Side-chain swaps in a nanobody against UV DNA damage repair endonuclease

The target was the UV DNA damage repair endonuclease from Sphingomonadales, possibly a single domain of it: MNTTIRAEAADAASFWNDHAVVLRREAADGVFHGFDSLHAGTFADMVRMVARMPEDERATLVIEKSGDRQYSPAEILSLARRIDFPA

The starting nanobody, numbered sequentially along its chain, was: EVQLVESGGGLVQPGGSLRLSCAASGFTIDEYDIIHWVRRAPGKGEELVARLILYSGSTYYADSVKGRFTISADISKNTAYLQMNSLRVEDTAVYYCARNRLKPSPQPRGEIFYHWGQGTLVTVSS

The two are predicted to dock like this:
């Protein structure tokens, strides 16, 4: 029986410390609706901020993690509950 | 005094190219800036053409311009750009550069502030 050991510690630290932006969900019609009040910081800080918001405010937002993708409100809540989330 | 000054507009034939510039003065473009290009065609409202979020490098393009226009910024020249290729008559408009800022967390203080340039006219015609 052979066991392969892999270490991914550097990837985990990068995941939470990557740059991220809180954005309003984009409108589909392409019409300019003015400027939003948006936030920037580490992914962990943005997840923490959005997860603490009231549901109706959170529902209008996404978090865009630099070099990755946008995360929905449901995904953000799940991320805030992860065992490795830096609380 | 904060200013954005657009340049590079003009008359061009369909299929041609132009590069618009948005020179910033009174501040230095940095990672918290969000740069927008907005256009207003005759008889139409304002359309968000492109947006660049410097913090993440993320870009947005209107469907009408995807694949033809590219937004960029050169921080060393304190200038943002819109490269417009394969121009069409429908791209005829006044193009405005506009700027607002991300709020750095955890310091969410401050008001939303933004600046508009004066606009530069792009006419696409035979």

Nothing was measured experimentally; all structures and binding effects were computational predictions.

1. N100->S, in the nanobody's CDR3 loop, scored below the starting design. The swap replaced an amide with a shorter hydroxyl side chain. Neither version could be placed reliably on the target, so no contact could explain the drop.

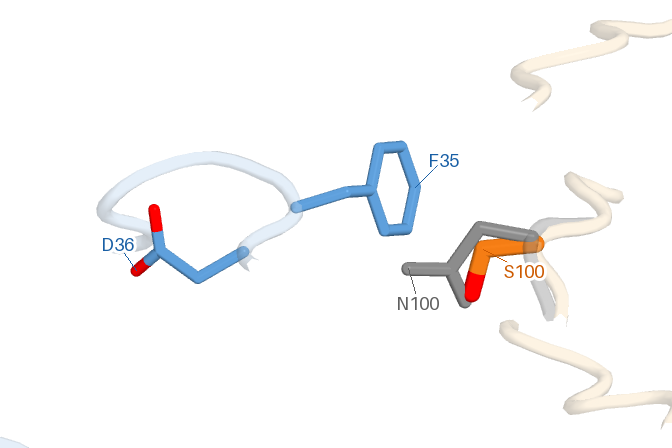
The N100->S swap, with the old side chain in gray, the new one in orange and target residues F35 and D36 in blue. Each close-up shows one of several predicted models, with close polar atoms joined by dashes; the text follows the consensus of the predictions, so the two can differ.

2. K103->S, also in CDR3, underperformed the starting design in silico. It removed a long, positively charged side chain, but the binding geometry remained uncertain and the cause could not be traced.

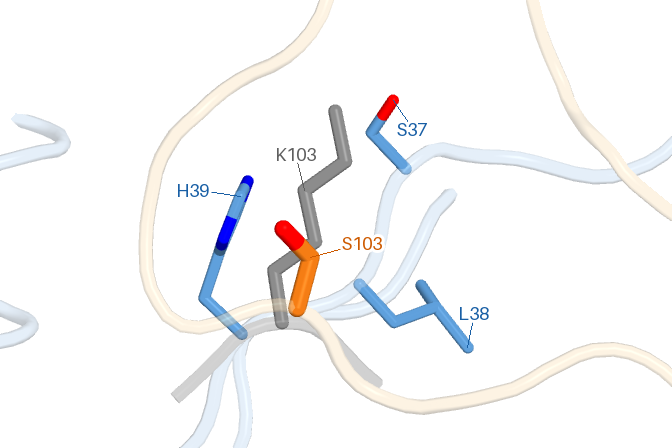
The K103->S swap beside target residues S37, L38 and H39.

3. With N100->R, predicted binding was weaker than for the starting design. Both a smaller residue and a larger, charged one had now fallen short of asparagine, with no dependable model of the complex to show why.

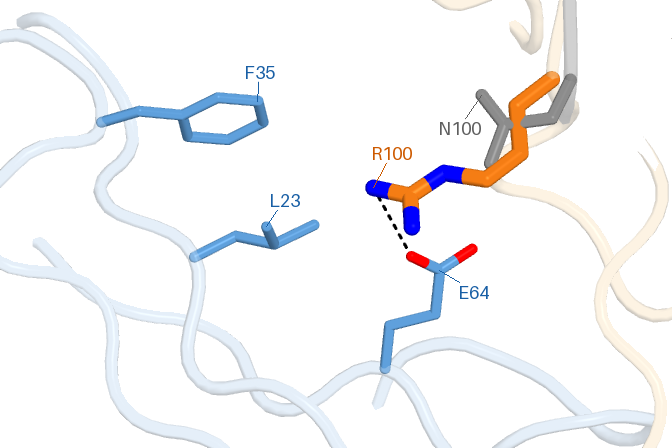
The N100->R swap with target L23, F35 and E64, the old binder overlaid on the new pose.

4. L102->N, in CDR3, sent computed binding down. A polar amide replaced a hydrophobic side chain of similar size. That hinted at a preference for nonpolar character here, although neither version had a settled position on the target.

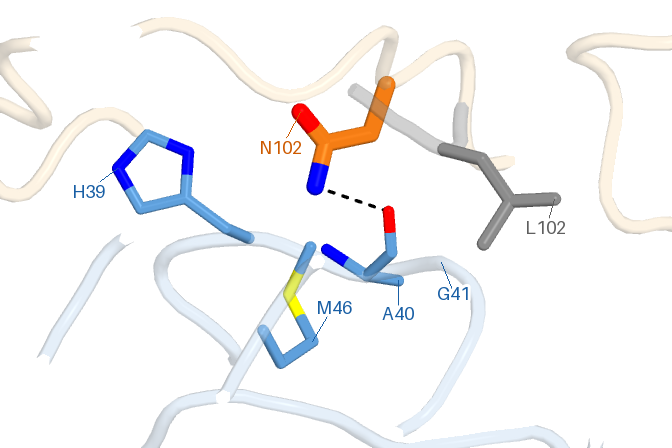
The L102->N swap with target H39, A40, G41 and M46, the old binder superimposed on the new pose.

5. Y55->F, in CDR2, scored about level with the starting design, which remained the current lead. The swap kept the aromatic ring and removed only its hydroxyl. How the nanobody sat on the target was still unresolved.

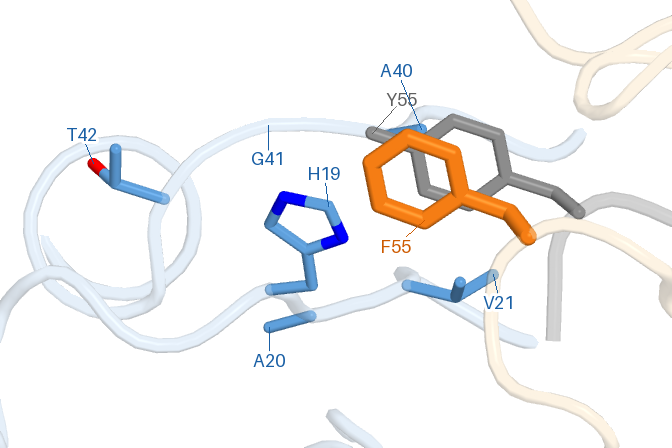
The Y55->F swap among target residues H19, A20, V21, A40, G41 and T42.

6. S105->G, in CDR3, outperformed the starting design in silico and became the current lead. The nanobody now had a well-defined placement, with a hydrogen bond between the backbones of G105 and target A40. Glycine has no side chain and allows unusual backbone angles, so it may have let the loop lie close against this target strand.

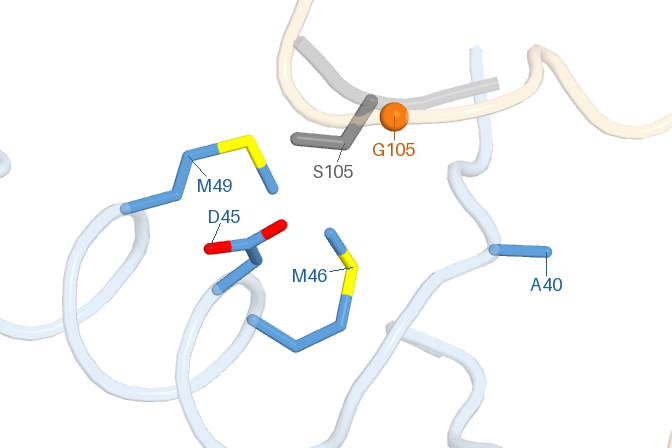
The S105->G swap near target residues A40, D45, M46 and M49.

7. G105->L scored below the current lead, so glycine stayed. The reliable placement disappeared, and with it the evidence for a backbone bond to target A40. Both polar serine and hydrophobic leucine had fared worse than glycine, suggesting that the position needed either minimal bulk or glycine's backbone freedom.

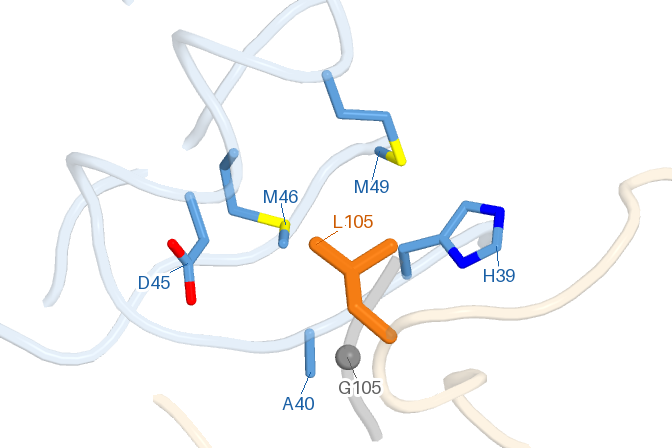
The G105->L swap with target residues H39, A40, D45, M46 and M49.

8. With S56->I, in CDR2, predicted binding was much stronger, and this variant became the current lead, keeping G105. S56 had formed a hydrogen bond to target E64, whereas I56 nestled against target H19, A20, V21, E64 and S66. The neighboring nanobody residue Y55 also gained a backbone hydrogen bond to target H19 and contact with target G41. Covering this partly nonpolar patch was probably worth more than the serine's bond, since exposed polar groups can bond to water instead.

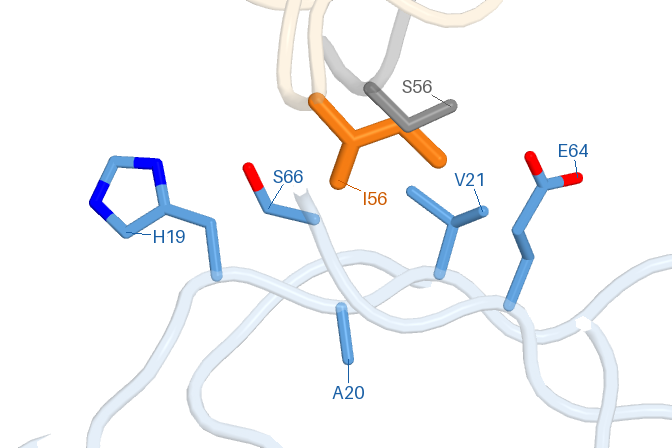
The S56->I swap among target residues H19, A20, V21, E64 and S66.

9. L102->I, in CDR3, drove computed binding sharply down and was dropped. Both isomers touched target V21, L38, H39 and A40. Elsewhere, nanobody I34 gained contact with target L38 and nanobody E46 with target F32, while nanobody Y32 lost target A40. These shifts did not readily explain so large a fall. Isoleucine branches closer to the backbone and may have fitted poorly; together with the asparagine result, this suggested that leucine's shape mattered as well as its hydrophobicity.

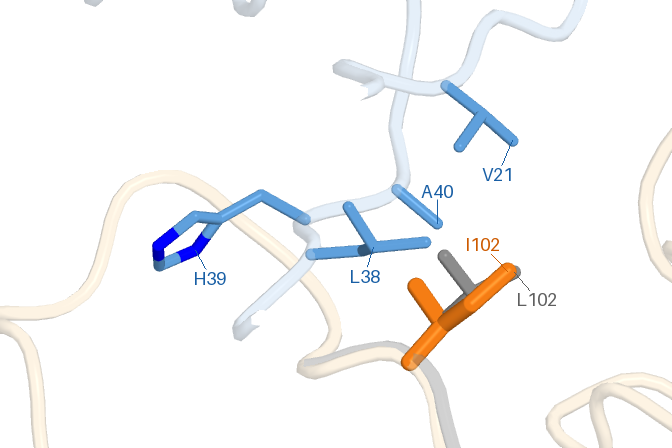
The L102->I swap with target residues V21, L38, H39 and A40.

10. P108->Q, in CDR3, left predicted binding essentially unchanged and was not kept. The proline had no persistent contact with the target, and glutamine only grazed target H39. Nanobody P106 picked up contacts with the target's helical residues D45 and M46, but these brought no evident net benefit.

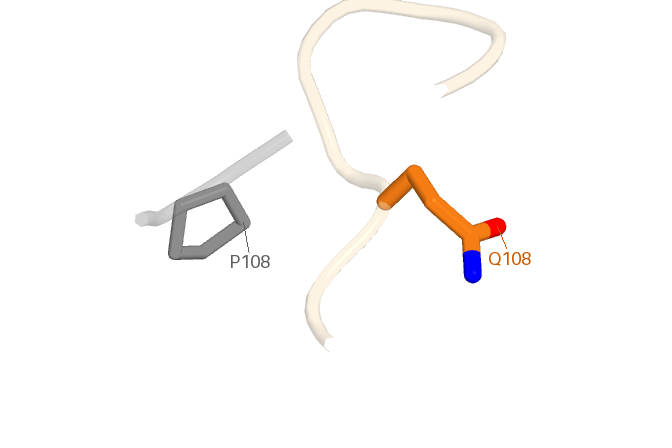
The P108->Q swap, with the old binder overlaid on the new pose and no target residue near enough to draw.

11. K103->F scored about the same as the current lead, and lysine stayed. Lysine had rested against target H39, whereas phenylalanine leaned on target S37 and nanobody R109 took up contact with H39. Both versions of position 103 formed backbone-to-backbone hydrogen bonds with target L38 and A40. That preserved pairing may explain why such different side chains were tolerated, although the earlier drop with serine warned against assuming that any would do.

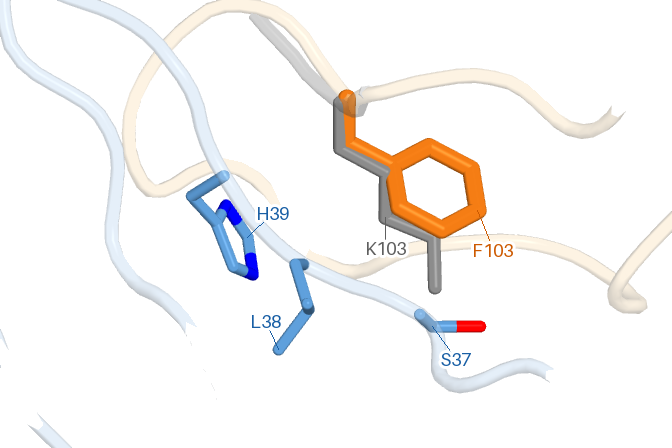
The K103->F swap beside target residues S37, L38 and H39.

12. Y114->R, near the end of CDR3, underperformed the current lead in silico and was set aside. Tyrosine had lain against F35 in a target loop. Arginine kept that contact and added a hydrogen bond to the F35 backbone. The extra bond apparently did not make up for losing an aromatic partner for the target's ring.

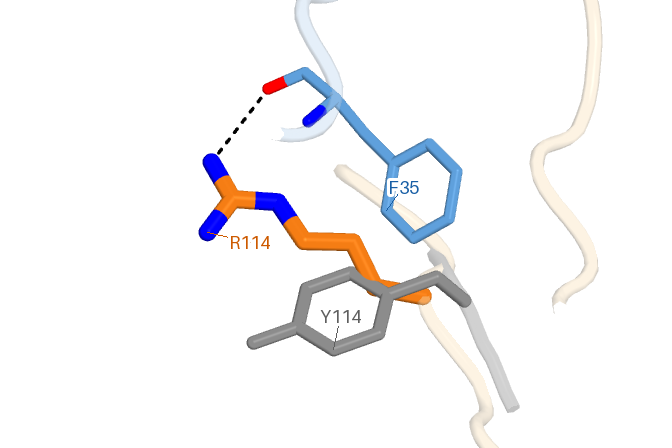
The Y114->R swap next to target residue F35.

13. With Y114->L, computed binding went down, so tyrosine was retained. Leucine touched target G34 as well as F35. Elsewhere, nanobody E46 lost its backbone bond with target F32, and nanobody R51 lost its salt bridge with target E26. Neither a charged nor an aliphatic replacement had matched tyrosine, suggesting that a flat ring helped seat this target loop.

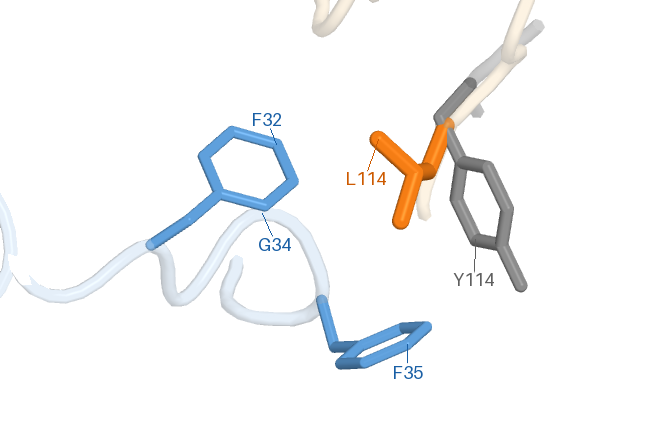
The Y114->L swap with target residues F32, G34 and F35.

14. Y55->V, in CDR2, scored far below the current lead and was discarded. Tyrosine had spanned two target strands, touching H19, A20 and V21 on one and A40 and G41 on the other, with a backbone hydrogen bond to H19. Valine kept only a packing contact with H19 and was probably too short to bridge them. The neutral phenylalanine swap was consistent with the ring mattering more than the hydroxyl, though it came from a background with uncertain geometry.

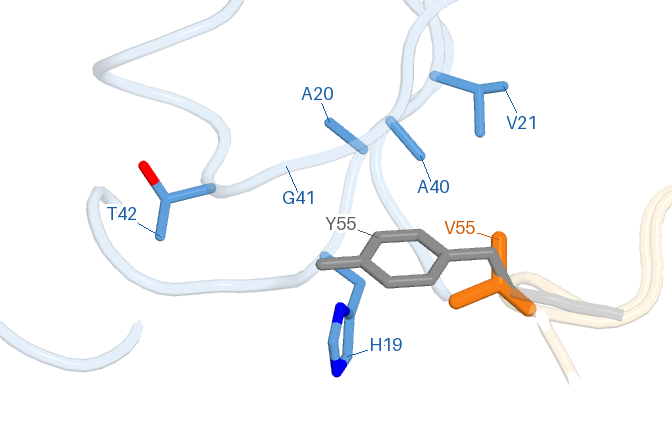
The Y55->V swap among target residues H19, A20, V21, A40, G41 and T42.

15. P106->I, in CDR3, made little difference to predicted binding, and proline stayed. Either residue sat against M49 in a target helix. Nonpolar contact with the methionine seemed sufficient, with no clear need for proline's rigid ring.

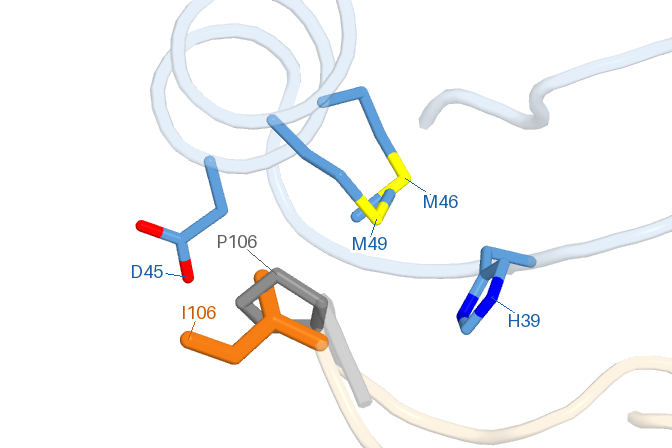
The P106->I swap near target residues H39, D45, M46 and M49.

16. With K103->P, predicted binding was much weaker, and the current lead stood. Proline still touched target H39, but the backbone bonds to target L38 and A40 were gone. Nanobody N100 also lost its hydrogen bond to the backbone of target D36, and nanobody P106 lost contact with target M49. Proline has no backbone NH to donate and restricts the chain's shape, so it probably disrupted the pairing that lysine and phenylalanine both supported.

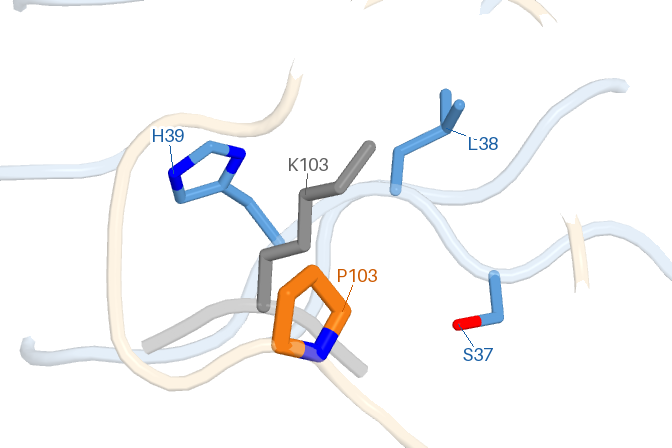
The K103->P swap beside target residues S37, L38 and H39.

17. I112->L, in CDR3, scored on a par with the current lead and was not carried forward. Both isomers contacted the target's loop residues D36 and S37. This polar stretch appeared less sensitive to side-chain branching than the site occupied by nanobody L102.

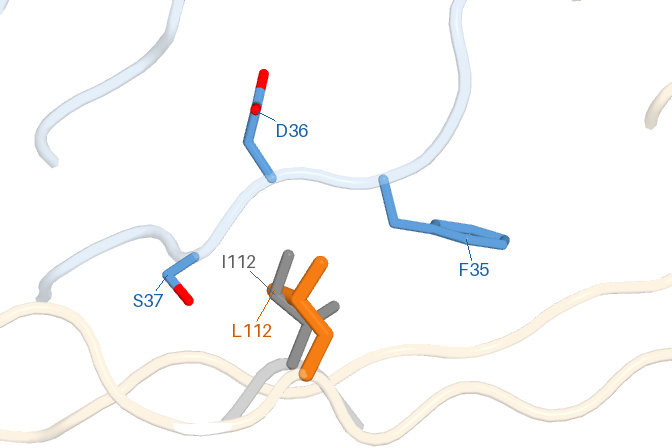
The I112->L swap with target residues F35, D36 and S37.

18. Q107->G, in CDR3, sent computed binding up, and the variant became the current lead. Glutamine had only brushed target H39, whereas glycine formed a hydrogen bond to it through its backbone. Nanobody L48 gained a backbone bond with target G30, and nanobody P106 reached target D45 and M46. Those P106 contacts had also appeared with P108->Q without benefit, so the new hydrogen bonds or a less strained loop were likelier explanations.

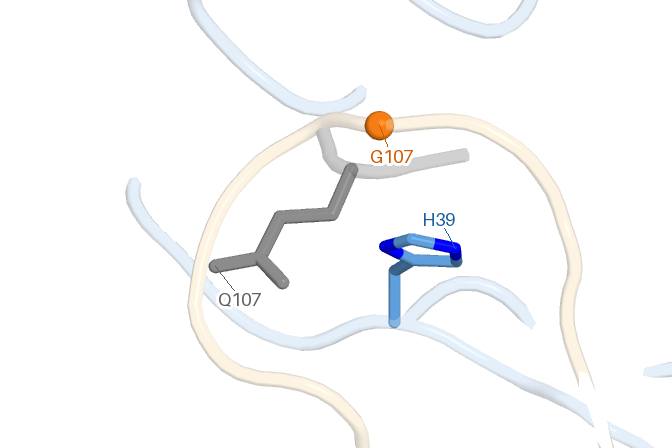
The Q107->G swap next to target residue H39.

The best design overall carried S56->I + S105->G + Q107->G, scored far above the start and had a confidently predicted interface: EVQLVESGGGLVQPGGSLRLSCAASGFTIDEYDIIHWVRRAPGKGEELVARLILYIGSTYYADSVKGRFTISADISKNTAYLQMNSLRVEDTAVYYCARNRLKPGPGPRGEIFYHWGQGTLVTVSS

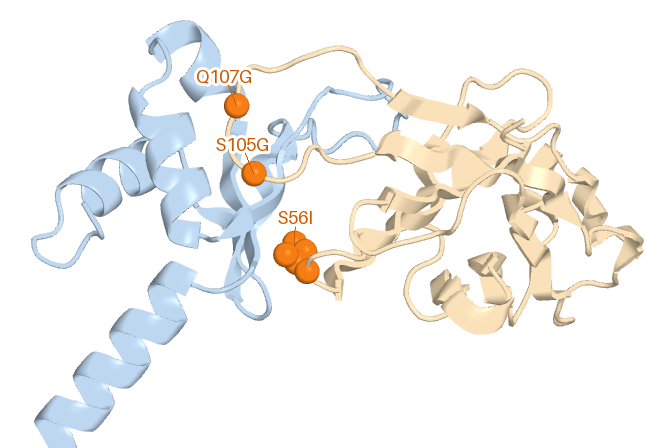
The whole final complex, with the target in pale blue, the nanobody in pale orange and the side chains changed by S56->I + S105->G + Q107->G as orange spheres.

The predictions favored a binder whose CDR3 backbone ran closely along target L38, H39 and A40. That called for a residue capable of backbone pairing at nanobody position 103, where lysine and phenylalanine both served, and for glycine at 105 and 107. Beside this pairing, they favored well-shaped hydrophobic cover around target V21: leucine at nanobody position 102, an aromatic ring at 55 reaching across to target A40 and G41, and isoleucine rather than serine at 56.

The target loop bearing F32 and F35 formed a second contact area, where tyrosine was the preferred residue among those tried at nanobody position 114. In the final model, nanobody H36, V38, L48, A98, N100, I112 and W116 also gathered around these rings. Salt bridges joined nanobody R51 to target E26, and nanobody R109 to target D36 and E57, although neither arginine was varied.

Nanobody positions 106, 108 and 112 tolerated the one swap tried at each. The predictions argued most strongly against proline at 103, valine at 55 and isoleucine at 102. They also disfavored serine or leucine at 105 and arginine or leucine at 114, as well as, in the starting background, serine or arginine at 100, asparagine at 102 and serine at 103. Overall, they favored preserving backbone pairing and side-chain fit over simply adding contacts.